Designing a nanobody against 5-formyltetrahydrofolate cyclo-ligase

The target is 5-formyltetrahydrofolate cyclo-ligase from Halanaerobiaceae: MIDKKKLREKYLAKRSSLTAGQVKKASDKIAAKFLDIVDRIAAERIMLYYSFRNEVITHDIIDKLLVQNKEVFLPYTVVAEKELQISRINDIKEDLIEGVYGVMEPRKKENQSIKDLDIVVVPGMVFTKKGYRLGYGGGYYDRFLSRLSEITRTIGFVFDSFLLNELTLEEHDLPVEMIITEKNIIDFRGDDY

The starting nanobody, numbered sequentially along its chain, is: EVQLVESGGGLVQPGGSLRLSCAASGRTSSITAMGWFRQAPGQEREFVALILLKEDFEDYSDSAKGRFTISRDNAKNTVYLQMNSLKPEDTGVYFCAAFELGKYGKSYWGQGTQVTVSS

Structure prediction before any mutation:
Amino acid sequence: MIDKKKLREKYLAKRSSLTAGQVKKASDKIAAKFLDIVDRIAAERIMLYYSFRNEVITHDIIDKLLVQNKEVFLPYTVVAEKELQISRINDIKEDLIEGVYGVMEPRKKENQSIKDLDIVVVPGMVFTKKGYRLGYGGGYYDRFLSRLSEITRTIGFVFDSFLLNELTLEEHDLPVEMIITEKNIIDFRGDDY
Amino acid sequence: EVQLVESGGGLVQPGGSLRLSCAASGRTSSITAMGWFRQAPGQEREFVALILLKEDFEDYSDSAKGRFTISRDNAKNTVYLQMNSLKPEDTGVYFCAAFELGKYGKSYWGQGTQVTVSS
Repeated sequence: MIDKKKLREKYLAKRSSLTAGQVKKASDKIAAKFLDIVDRIAAERIMLYYSFRNEVITHDIIDKLLVQNKEVFLPYTVVAEKELQISRINDIKEDLIEGVYGVMEPRKKENQSIKDLDIVVVPGMVFTKKGYRLGYGGGYYDRFLSRLSEITRTIGFVFDSFLLNELTLEEHDLPVEMIITEKNIIDFRGDDY
Repeated sequence: EVQLVESGGGLVQPGGSLRLSCAASGRTSSITAMGWFRQAPGQEREFVALILLKEDFEDYSDSAKGRFTISRDNAKNTVYLQMNSLKPEDTGVYFCAAFELGKYGKSYWGQGTQVTVSS
């Protein structure tokens, strides 16, 4: 089995090679599937990452959720606490600020409660077909996932060609409950729809 | 600021061989991986081969596996793609790419070299 460092380098290179058009086309399909799920489960309180570079794009999803009067929360990193915290946003233009390397984050860092989130969307470079992910390291999302209430739906966005059969798991690795690619939805909880 | 210059493309008959070269220049110390990608007319750009520059690791697409070999000469900042048993389906523009590690790393691309496989 390839070690995680080599795998991370391989998939960073492959993702960096995608054109803007490829990313947009696939992201639009993922967004459509996701928004249908939000409607079907009547989700109201939704946490999403704000996409950066060739990640699955979330910008239009966030805009549409705000137009629908959903409560939208974005994460920010608190290095001192080694954790992700969330803040509610109401307006992308007014409520986001550019941070390190052009990554957008909430202007106000209010550390709002995570206990009643309906959906948490988790980014990943790669996901397995069992819901585990390979990220950039640091374990921030694994720790965040461990704090969520049992009722919160966790969903990973990933391009289909970045969906793997397996990864080496570590003690604190936690899977998401659903994966959405441009081609498929894989639901590990099964019955809740 | 990395510049990539490909060479070695051309016209070849089915079953033939070509060797592509990609010379990297500029601020290459941050480059940790290089690879080859190709684009046929009317198709999306697709992965062919990748090599890590500081580790013993190579990867190939399914269509390249067994026929193509990627290699490197670190002293010359050059990677090569040996293409054997070429098929008409291998026709396209072959781009060299170089990658920096990390979430915030950049990618650099060459201008491409044409490979045409036809009888």

All structures and binding effects here are computer predictions, not measurements.

Round 1 makes four swaps in the binder's CDR2: aspartate in place of Leu50 and of Glu55, glutamate in place of Asp56, and tryptophan in place of Phe57. On the target, Leu50 rests against Lys10 and Ala13, Glu55 pairs with Lys5, Asp56 grazes Lys6, and Phe57 lies against Ile2, Lys6 and Lys10. Predicted affinity is far lower, and no reliable binding position emerges. Putting a charge on the packed Leu50 site may be costly, but the four effects cannot be separated.

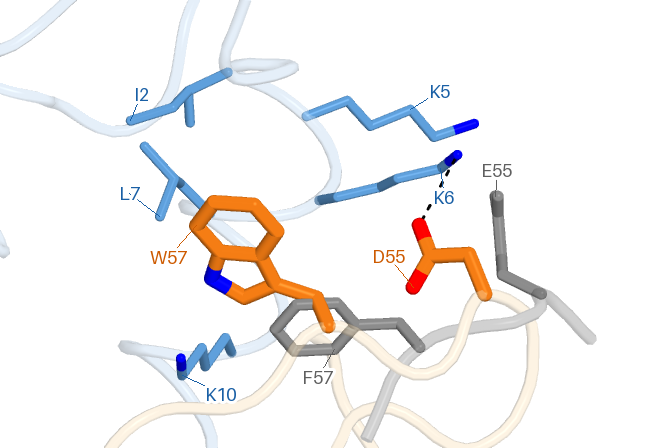
Tryptophan at 57 and aspartate at 55 near target Ile2, Lys5, Lys6 and Lys10, with old side chains gray, new ones orange and target residues blue. These views use one predicted model apiece and draw its polar contacts as dashes; only those that persist from model to model count as bonds in the text.

Round 2 returns to the starting design and puts tryptophan in place of Phe57, along with aspartate in place of Ser107, a CDR3 residue that brushes the target's Ser16. Computed binding goes down. Asp107 forms a salt bridge with target Arg53, but Trp57 keeps only Lys10 of its three partners, and the binder's Arg45 loses a hydrogen bond to the backbone of target Ser17. The larger ring may fit this spot poorly.

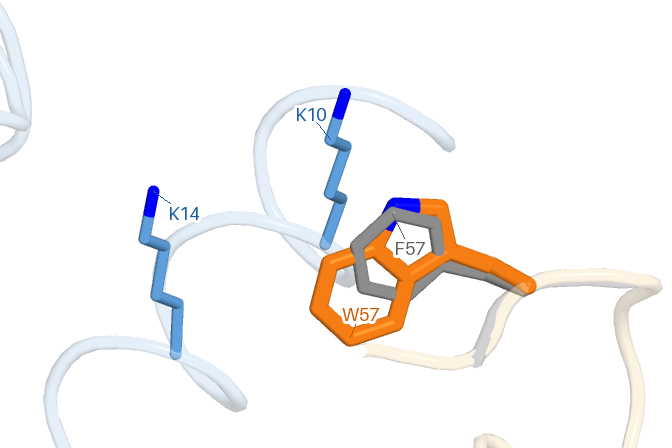
Tryptophan in place of Phe57 beside target Lys10 and Lys14, with the old binder laid onto the new pose.

Round 3 tries glycine in place of Asp56, at the edge of target Lys6, and glutamine in place of Gly105, whose backbone hydrogen-bonds to target Arg53. The modelled interface improves, and this becomes the best design so far. Gly56 makes no lasting contact, while Gln105 lies against Arg53. The binder's Lys103 now makes a backbone hydrogen bond to Arg53 and leaves target Tyr136 for Tyr101. The glutamine probably adds useful surface, though a more flexible CDR2 could also contribute.

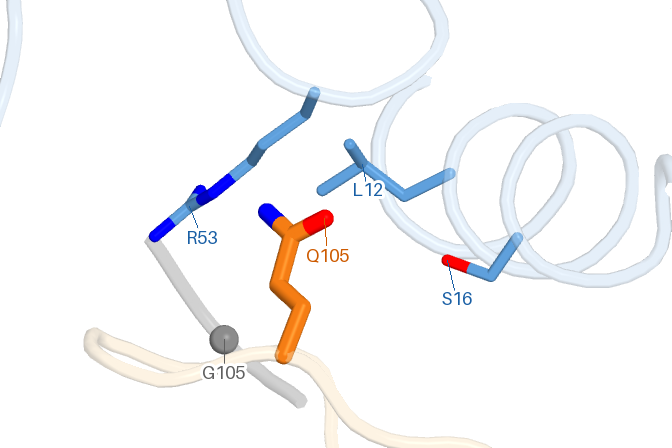
Glutamine in place of Gly105, with target Leu12, Ser16 and Arg53.

Round 4 brings glutamate in place of Leu50, asparagine in place of Asp59, histidine in place of Leu101 and alanine in place of Gly102. Leu50 covers target Lys10 and Ala13, Asp59 forms salt bridges with Lys10 and Lys14, Leu101 sits on Glu9, Leu12 and Ala13, and Gly102 skims Arg53. The set is predicted to be very harmful, leaving no dependable model of the complex. Two nonpolar contacts turn polar and a paired charge disappears, any of which could matter.

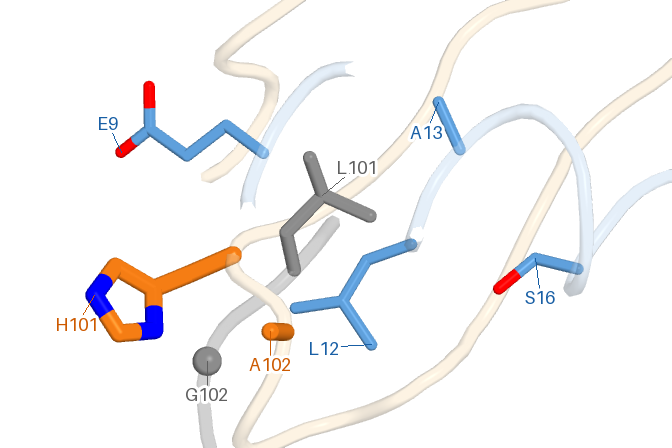
Histidine at 101 and alanine at 102, laid onto the earlier pose near target Glu9, Leu12, Ala13 and Ser16.

Round 5 stays in CDR3, with phenylalanine in place of Leu101, on target Glu9, Leu12 and Ala13, and asparagine in place of Tyr104, which by now only grazes Arg53. Computed binding drops sharply. Phe101 touches the same three residues and Asn104 has no stable partner, so the contacts do not explain so large a loss.

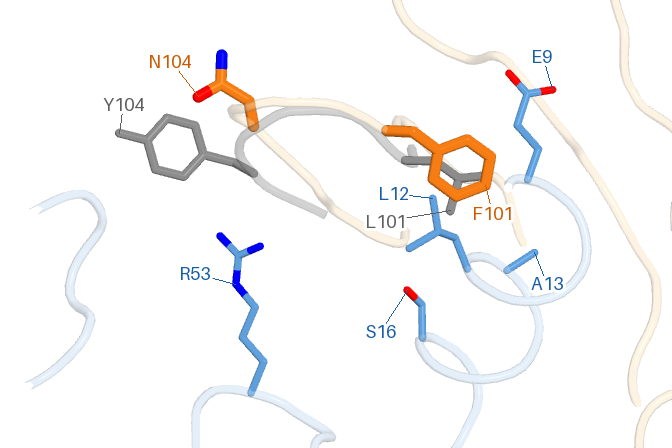
Phenylalanine at 101 and asparagine at 104, with target Glu9, Leu12, Ala13 and Arg53.

Round 6 is a single swap, tyrosine in place of Glu55. The glutamate forms a salt bridge with target Lys5 and leans on Lys6, but it also sits close to the like charge of Glu9. Predicted affinity is higher, and the tyrosine joins the best design so far. It keeps the Lys6 contact and hydrogen-bonds to Glu9. Relieving the repulsion seems to be worth more than the lost salt bridge, a reminder to check every neighbor of a charged residue.

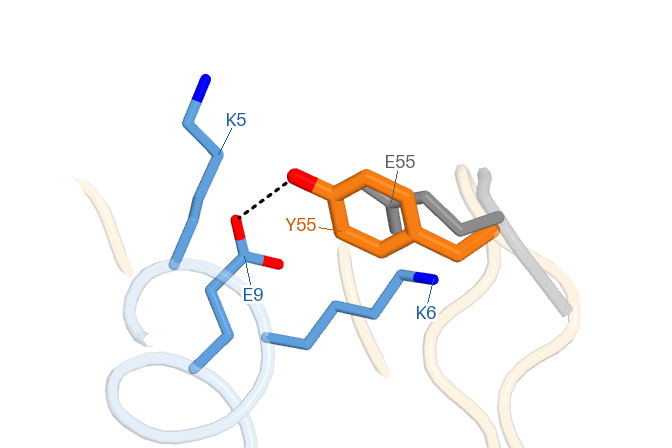
Tyrosine in place of Glu55, with target Lys5, Lys6 and Glu9.

Round 7 puts proline in place of Asp59, the CDR2 partner of target Lys10 and Lys14. The modelled interface deteriorates severely, and the binder finds no convincing position. Proline cannot pair with either lysine, and its ring restricts the backbone, so both charge and local shape are probably affected.

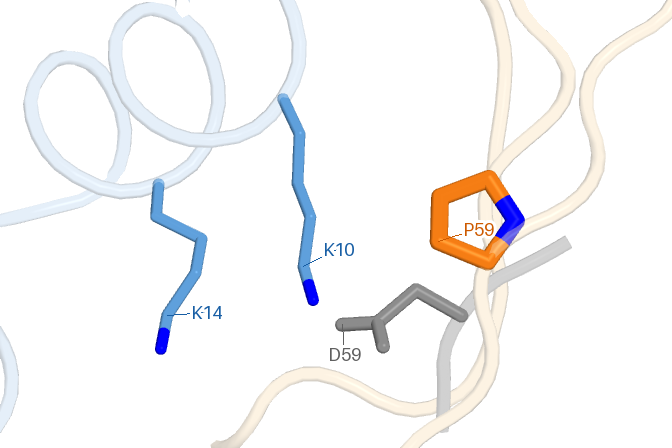
Proline in place of Asp59, with target Lys10 and Lys14.

Round 8 introduces aspartate in place of Thr32 and of Phe57, proline in place of Lys103, and arginine in place of Tyr104. Thr32, in CDR1, has no steady partner. Phe57 lies on target Ile2 and Lys6, Lys103 touches Tyr101 and bonds to Arg53 through its backbone, and Tyr104 brushes Arg53. Computed binding goes up, and all four swaps enter the best design so far. Asp57 forms a salt bridge with Lys6, Pro103 keeps the lysine's contacts, and positions 32 and 104 remain peripheral. The binder's Leu52 gains target Lys10, though Asp59 loses its salt bridge there and Tyr55 its bond to Glu9. An acid suits this lysine-rich helix and proline may stiffen CDR3, but neither is tested alone.

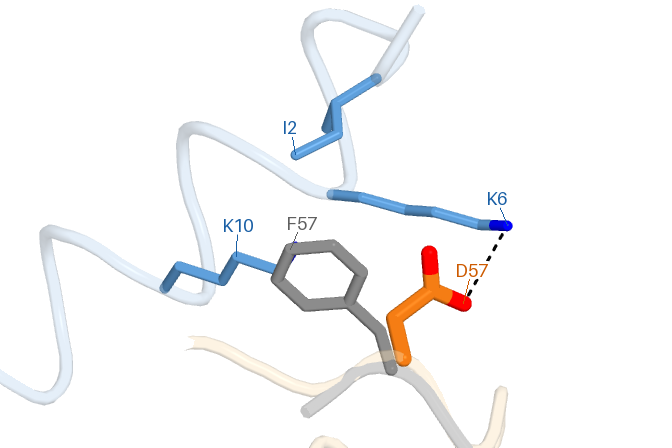
Aspartate in place of Phe57, with target Ile2, Lys6 and Lys10.

Round 9 combines aspartate in place of Leu50, over target Lys10 and Ala13, with isoleucine in place of Phe99, a CDR3 residue spanning Ala13, Ser16 and Ser17. Predicted affinity is much lower, with no trustworthy placement of the binder. Both original residues cover the small, nonpolar Ala13, and a charge on one side with a smaller side chain on the other likely spoils that fit.

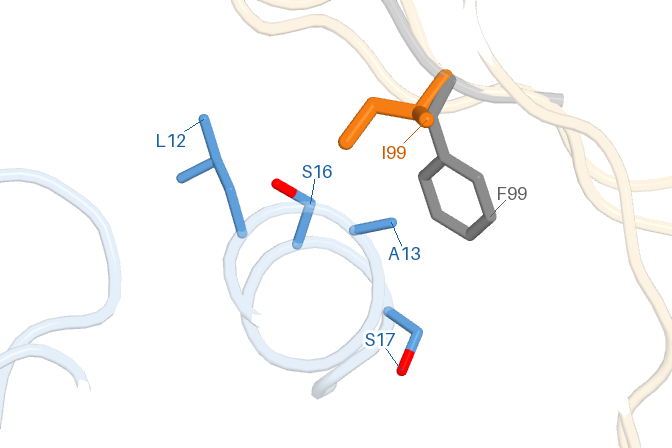
Isoleucine in place of Phe99, laid onto the earlier pose by target Ala13, Ser16 and Ser17.

Round 10 uses valine in place of Leu50 and isoleucine in place of Leu101, the two leucines that meet target Ala13. These conservative swaps are predicted to be harmful. Ile101 retains Glu9, Leu12 and Ala13, but the shorter Val50 hardly reaches Lys10 or Ala13, and the binder's Gln105 slips off target Leu12. Length and branching appear to matter as well as hydrophobicity.

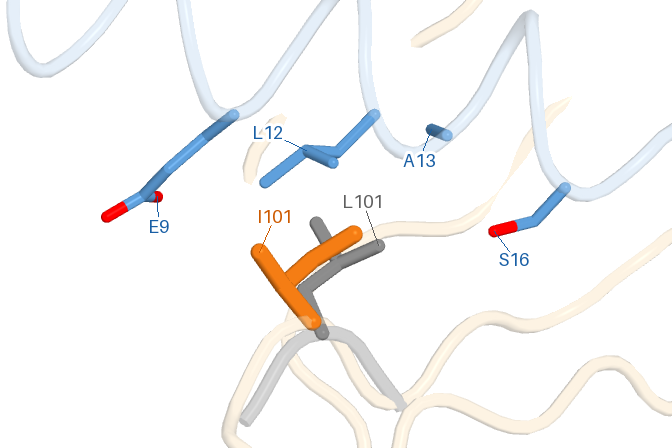
Isoleucine in place of Leu101, with target Glu9, Leu12, Ala13 and Ser16.

Round 11 has valine in place of Tyr55, which rests on target Lys6, and glutamate in place of Phe99, on Ala13, Ser16 and Ser17. Computed binding falls steeply, and no credible complex forms. Two aromatic surfaces are gone, and the glutamate would face an uncharged patch that offers little return for shedding its water.

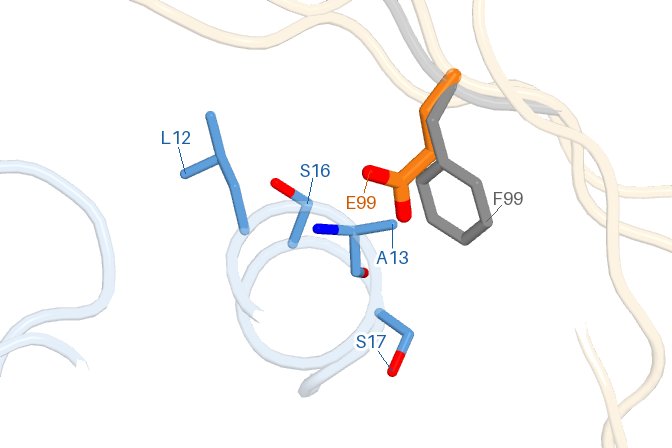
Glutamate in place of Phe99, laid onto the earlier pose by target Ala13, Ser16 and Ser17.

Round 12 tests isoleucine in place of Leu52, tyrosine in place of Asp59, arginine in place of Leu101 and aspartate in place of Gly102. On the target, Leu52 touches Lys6, Glu9 and Lys10, Asp59 pairs with Lys14, Leu101 covers Glu9, Leu12 and Ala13, and Gly102 skims Arg53. The modelled interface deteriorates greatly, and the binder's position becomes uncertain. Losing the acid at 59 and placing a charge over Leu12 are both plausible causes.

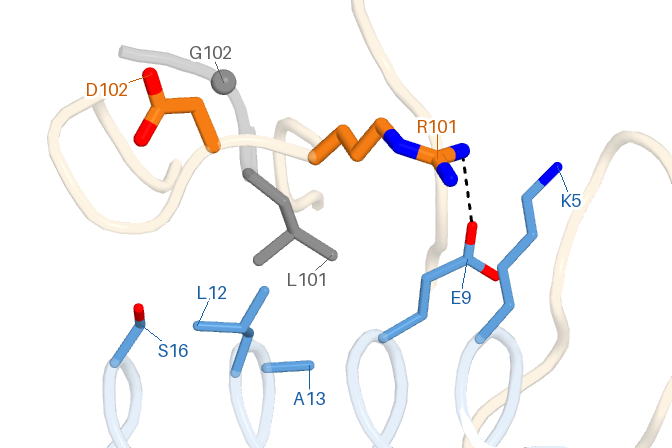
Arginine at 101 and aspartate at 102, with target Glu9, Leu12, Ala13 and Ser16.

Round 13 puts valine in place of Ala33 in CDR1 and tyrosine in place of Arg104. The old residues only graze target Ala13 and Arg53, respectively. Predicted affinity is essentially unchanged, and the swaps are not kept. Val33 settles on Ala13 and Tyr104 on target Tyr101, while the binder's Leu50 trades Ala13 for Lys14. The valine may simply take over a contact that was already being made.

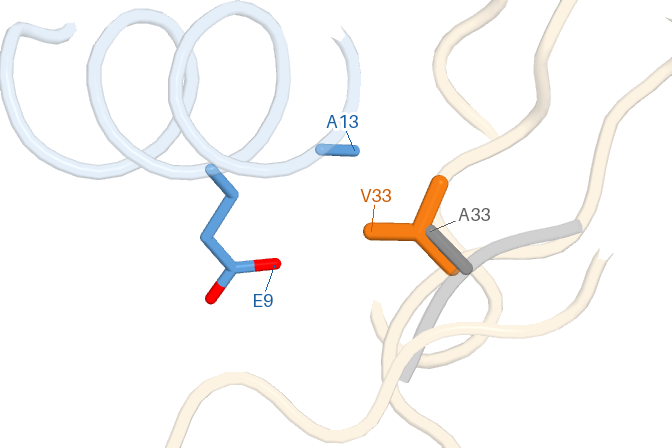
Valine in place of Ala33, with target Glu9 and Ala13.

Round 14 makes aspartate in place of Leu52, tryptophan in place of Tyr55, histidine in place of Asp57 and isoleucine in place of Phe99. The first three old residues all meet target Lys6, Asp57 through a salt bridge, and Phe99 spans Ala13, Ser16 and Ser17. Together the swaps are predicted to be strongly harmful, and no reliable arrangement is found. Asp52 would sit near the like-charged target Glu9, but that is only one of several possible causes.

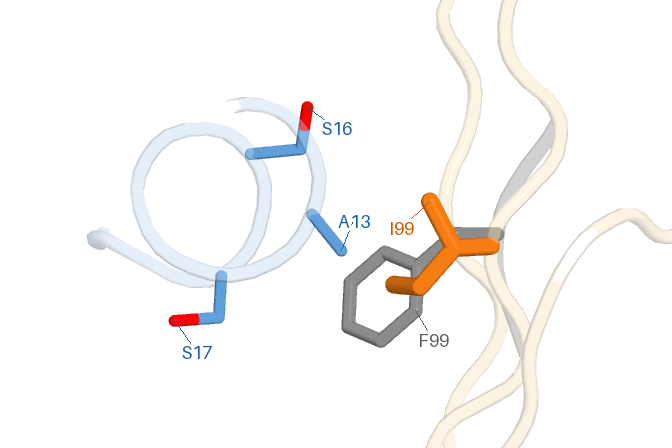
Isoleucine in place of Phe99, laid onto the earlier pose beside target Ala13, Ser16 and Ser17.

Round 15 changes one residue, with asparagine in place of Asp59, which lies against target Lys10 and pairs with Lys14. Computed binding goes down. Asn59 still touches Lys10, but the salt bridge is gone, and the binder's Leu52 also loses Lys10. Because the two side chains are nearly the same shape, this points to the value of the negative charge. The greater predicted loss with proline fits an added cost to the backbone.

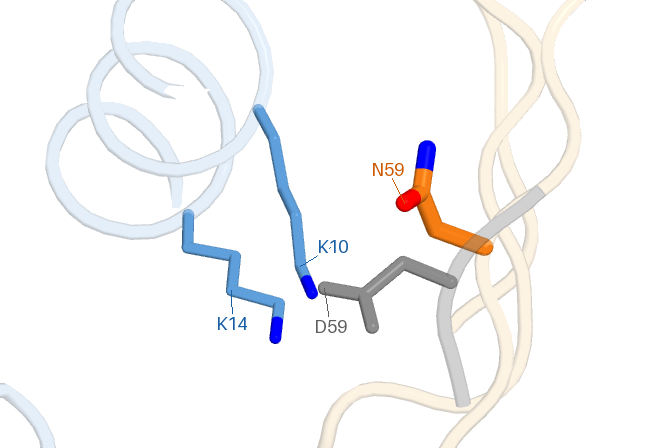
Asparagine in place of Asp59, with target Lys10 and Lys14.

Round 16 pairs tryptophan in place of Leu50, on target Lys10 and Ala13, with isoleucine in place of Phe99, on Ala13, Ser16 and Ser17. Predicted affinity is far lower, and the complex cannot be modelled with confidence. Tryptophan may be too bulky here, although Ile99 appears in two earlier steep losses and could be responsible by itself.

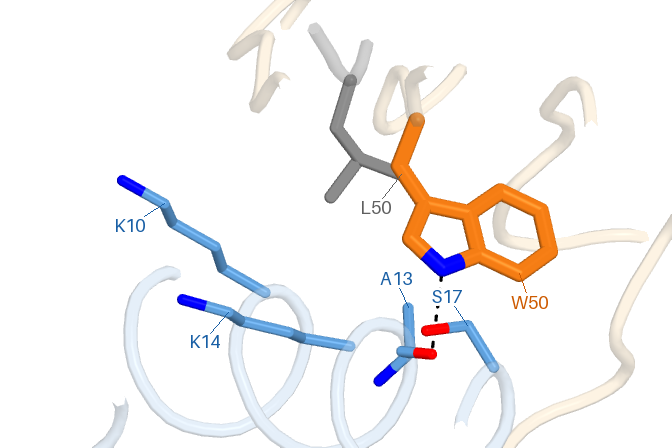
Tryptophan in place of Leu50, with target Lys10, Ala13, Lys14 and Ser17.

Round 17 tries threonine in place of Asp32, lysine in place of Tyr55, phenylalanine in place of Asp57 and tyrosine in place of Arg104. Asp32 has no steady partner, Tyr55 and Asp57 both meet target Lys6, and Arg104 grazes Arg53. The modelled interface deteriorates. Lys55 forms a salt bridge with target Glu9, Phe57 lies on Lys6 and Lys10, and Tyr104 reaches Tyr101. However, the salt bridge to Lys6 disappears, as does a hydrogen bond from the binder's Gln105 to Arg53. A more positive CDR2 probably suits this lysine-rich helix less well.

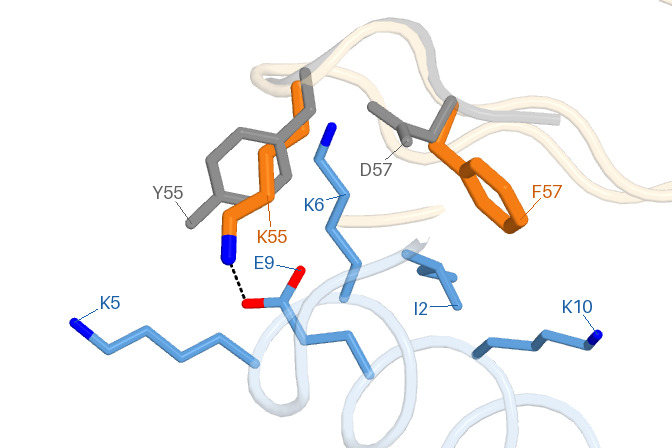
Lysine at 55 and phenylalanine at 57, with target Lys5, Lys6, Glu9 and Lys10.

Round 18 brings isoleucine in place of Leu52, tyrosine in place of Phe99, phenylalanine in place of Leu101 and asparagine in place of Ser107. The first three old residues line the target helix from Lys6 to Ser17, and Ser107 brushes Ser16. Computed binding drops a long way. Tyr99 hydrogen-bonds to target Ser17 and Asn107 to Ser16, yet Ile52 loses Lys6 and Tyr99 loses Ser16. Phe101 keeps the leucine's partners, as it does in round 5, another large loss. Its ring may fit badly, though the contacts do not show this.

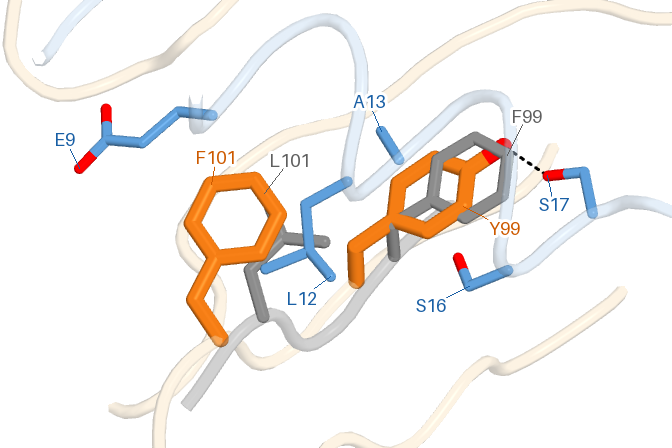
Phenylalanine at 101 and tyrosine at 99, with target Glu9, Leu12, Ala13, Ser16 and Ser17.

The best design overall comes from round 8. It carries Asp32, Tyr55, Gly56, Asp57, Pro103, Arg104 and Gln105, and its predicted affinity is far higher than at the start, with a confidently modelled interface.

Its sequence is: EVQLVESGGGLVQPGGSLRLSCAASGRTSSIDAMGWFRQAPGQEREFVALILLKYGDEDYSDSAKGRFTISRDNAKNTVYLQMNSLKPEDTGVYFCAAFELGPRQKSYWGQGTQVTVSS

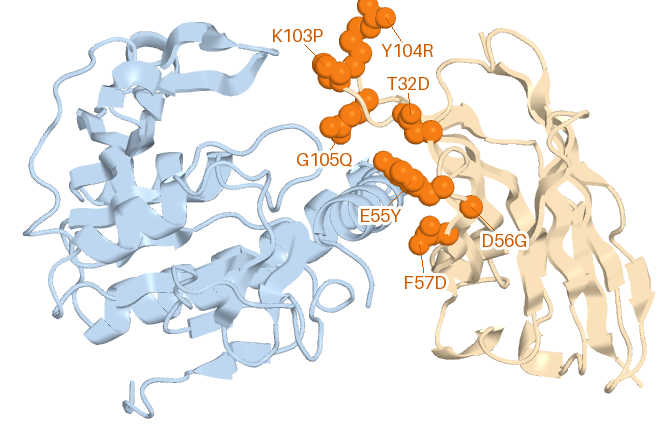
The final complex, with the target pale blue, the binder pale orange and the changed side chains as orange spheres.

The predictions favor a binder that covers the target helix from Lys6 to Ser17 with closely fitting nonpolar side chains. The binder's Leu50, Leu52, Phe99 and Leu101 form this center, around target Ala13, supported by framework Phe37, Phe47 and Trp109. Every variant that alters one of the central four has lower predicted affinity, although none changes one in isolation.

Around that center, the predictions favor acids facing the target's lysines: Asp59 toward Lys14 and, on less direct evidence, Asp57 toward Lys6. Binder position 55, near target Glu9, does better with neutral tyrosine than with glutamate. In CDR3, Pro103 and Gln105 meet the target's loop residues Tyr101 and Arg53, while binder positions 32 and 104 contribute little direct contact.

The changes to avoid, on these predictions, are removing the charge at 59, placing charges in the nonpolar center, and reshaping its side chains, even when doing so comes with new hydrogen bonds or salt bridges.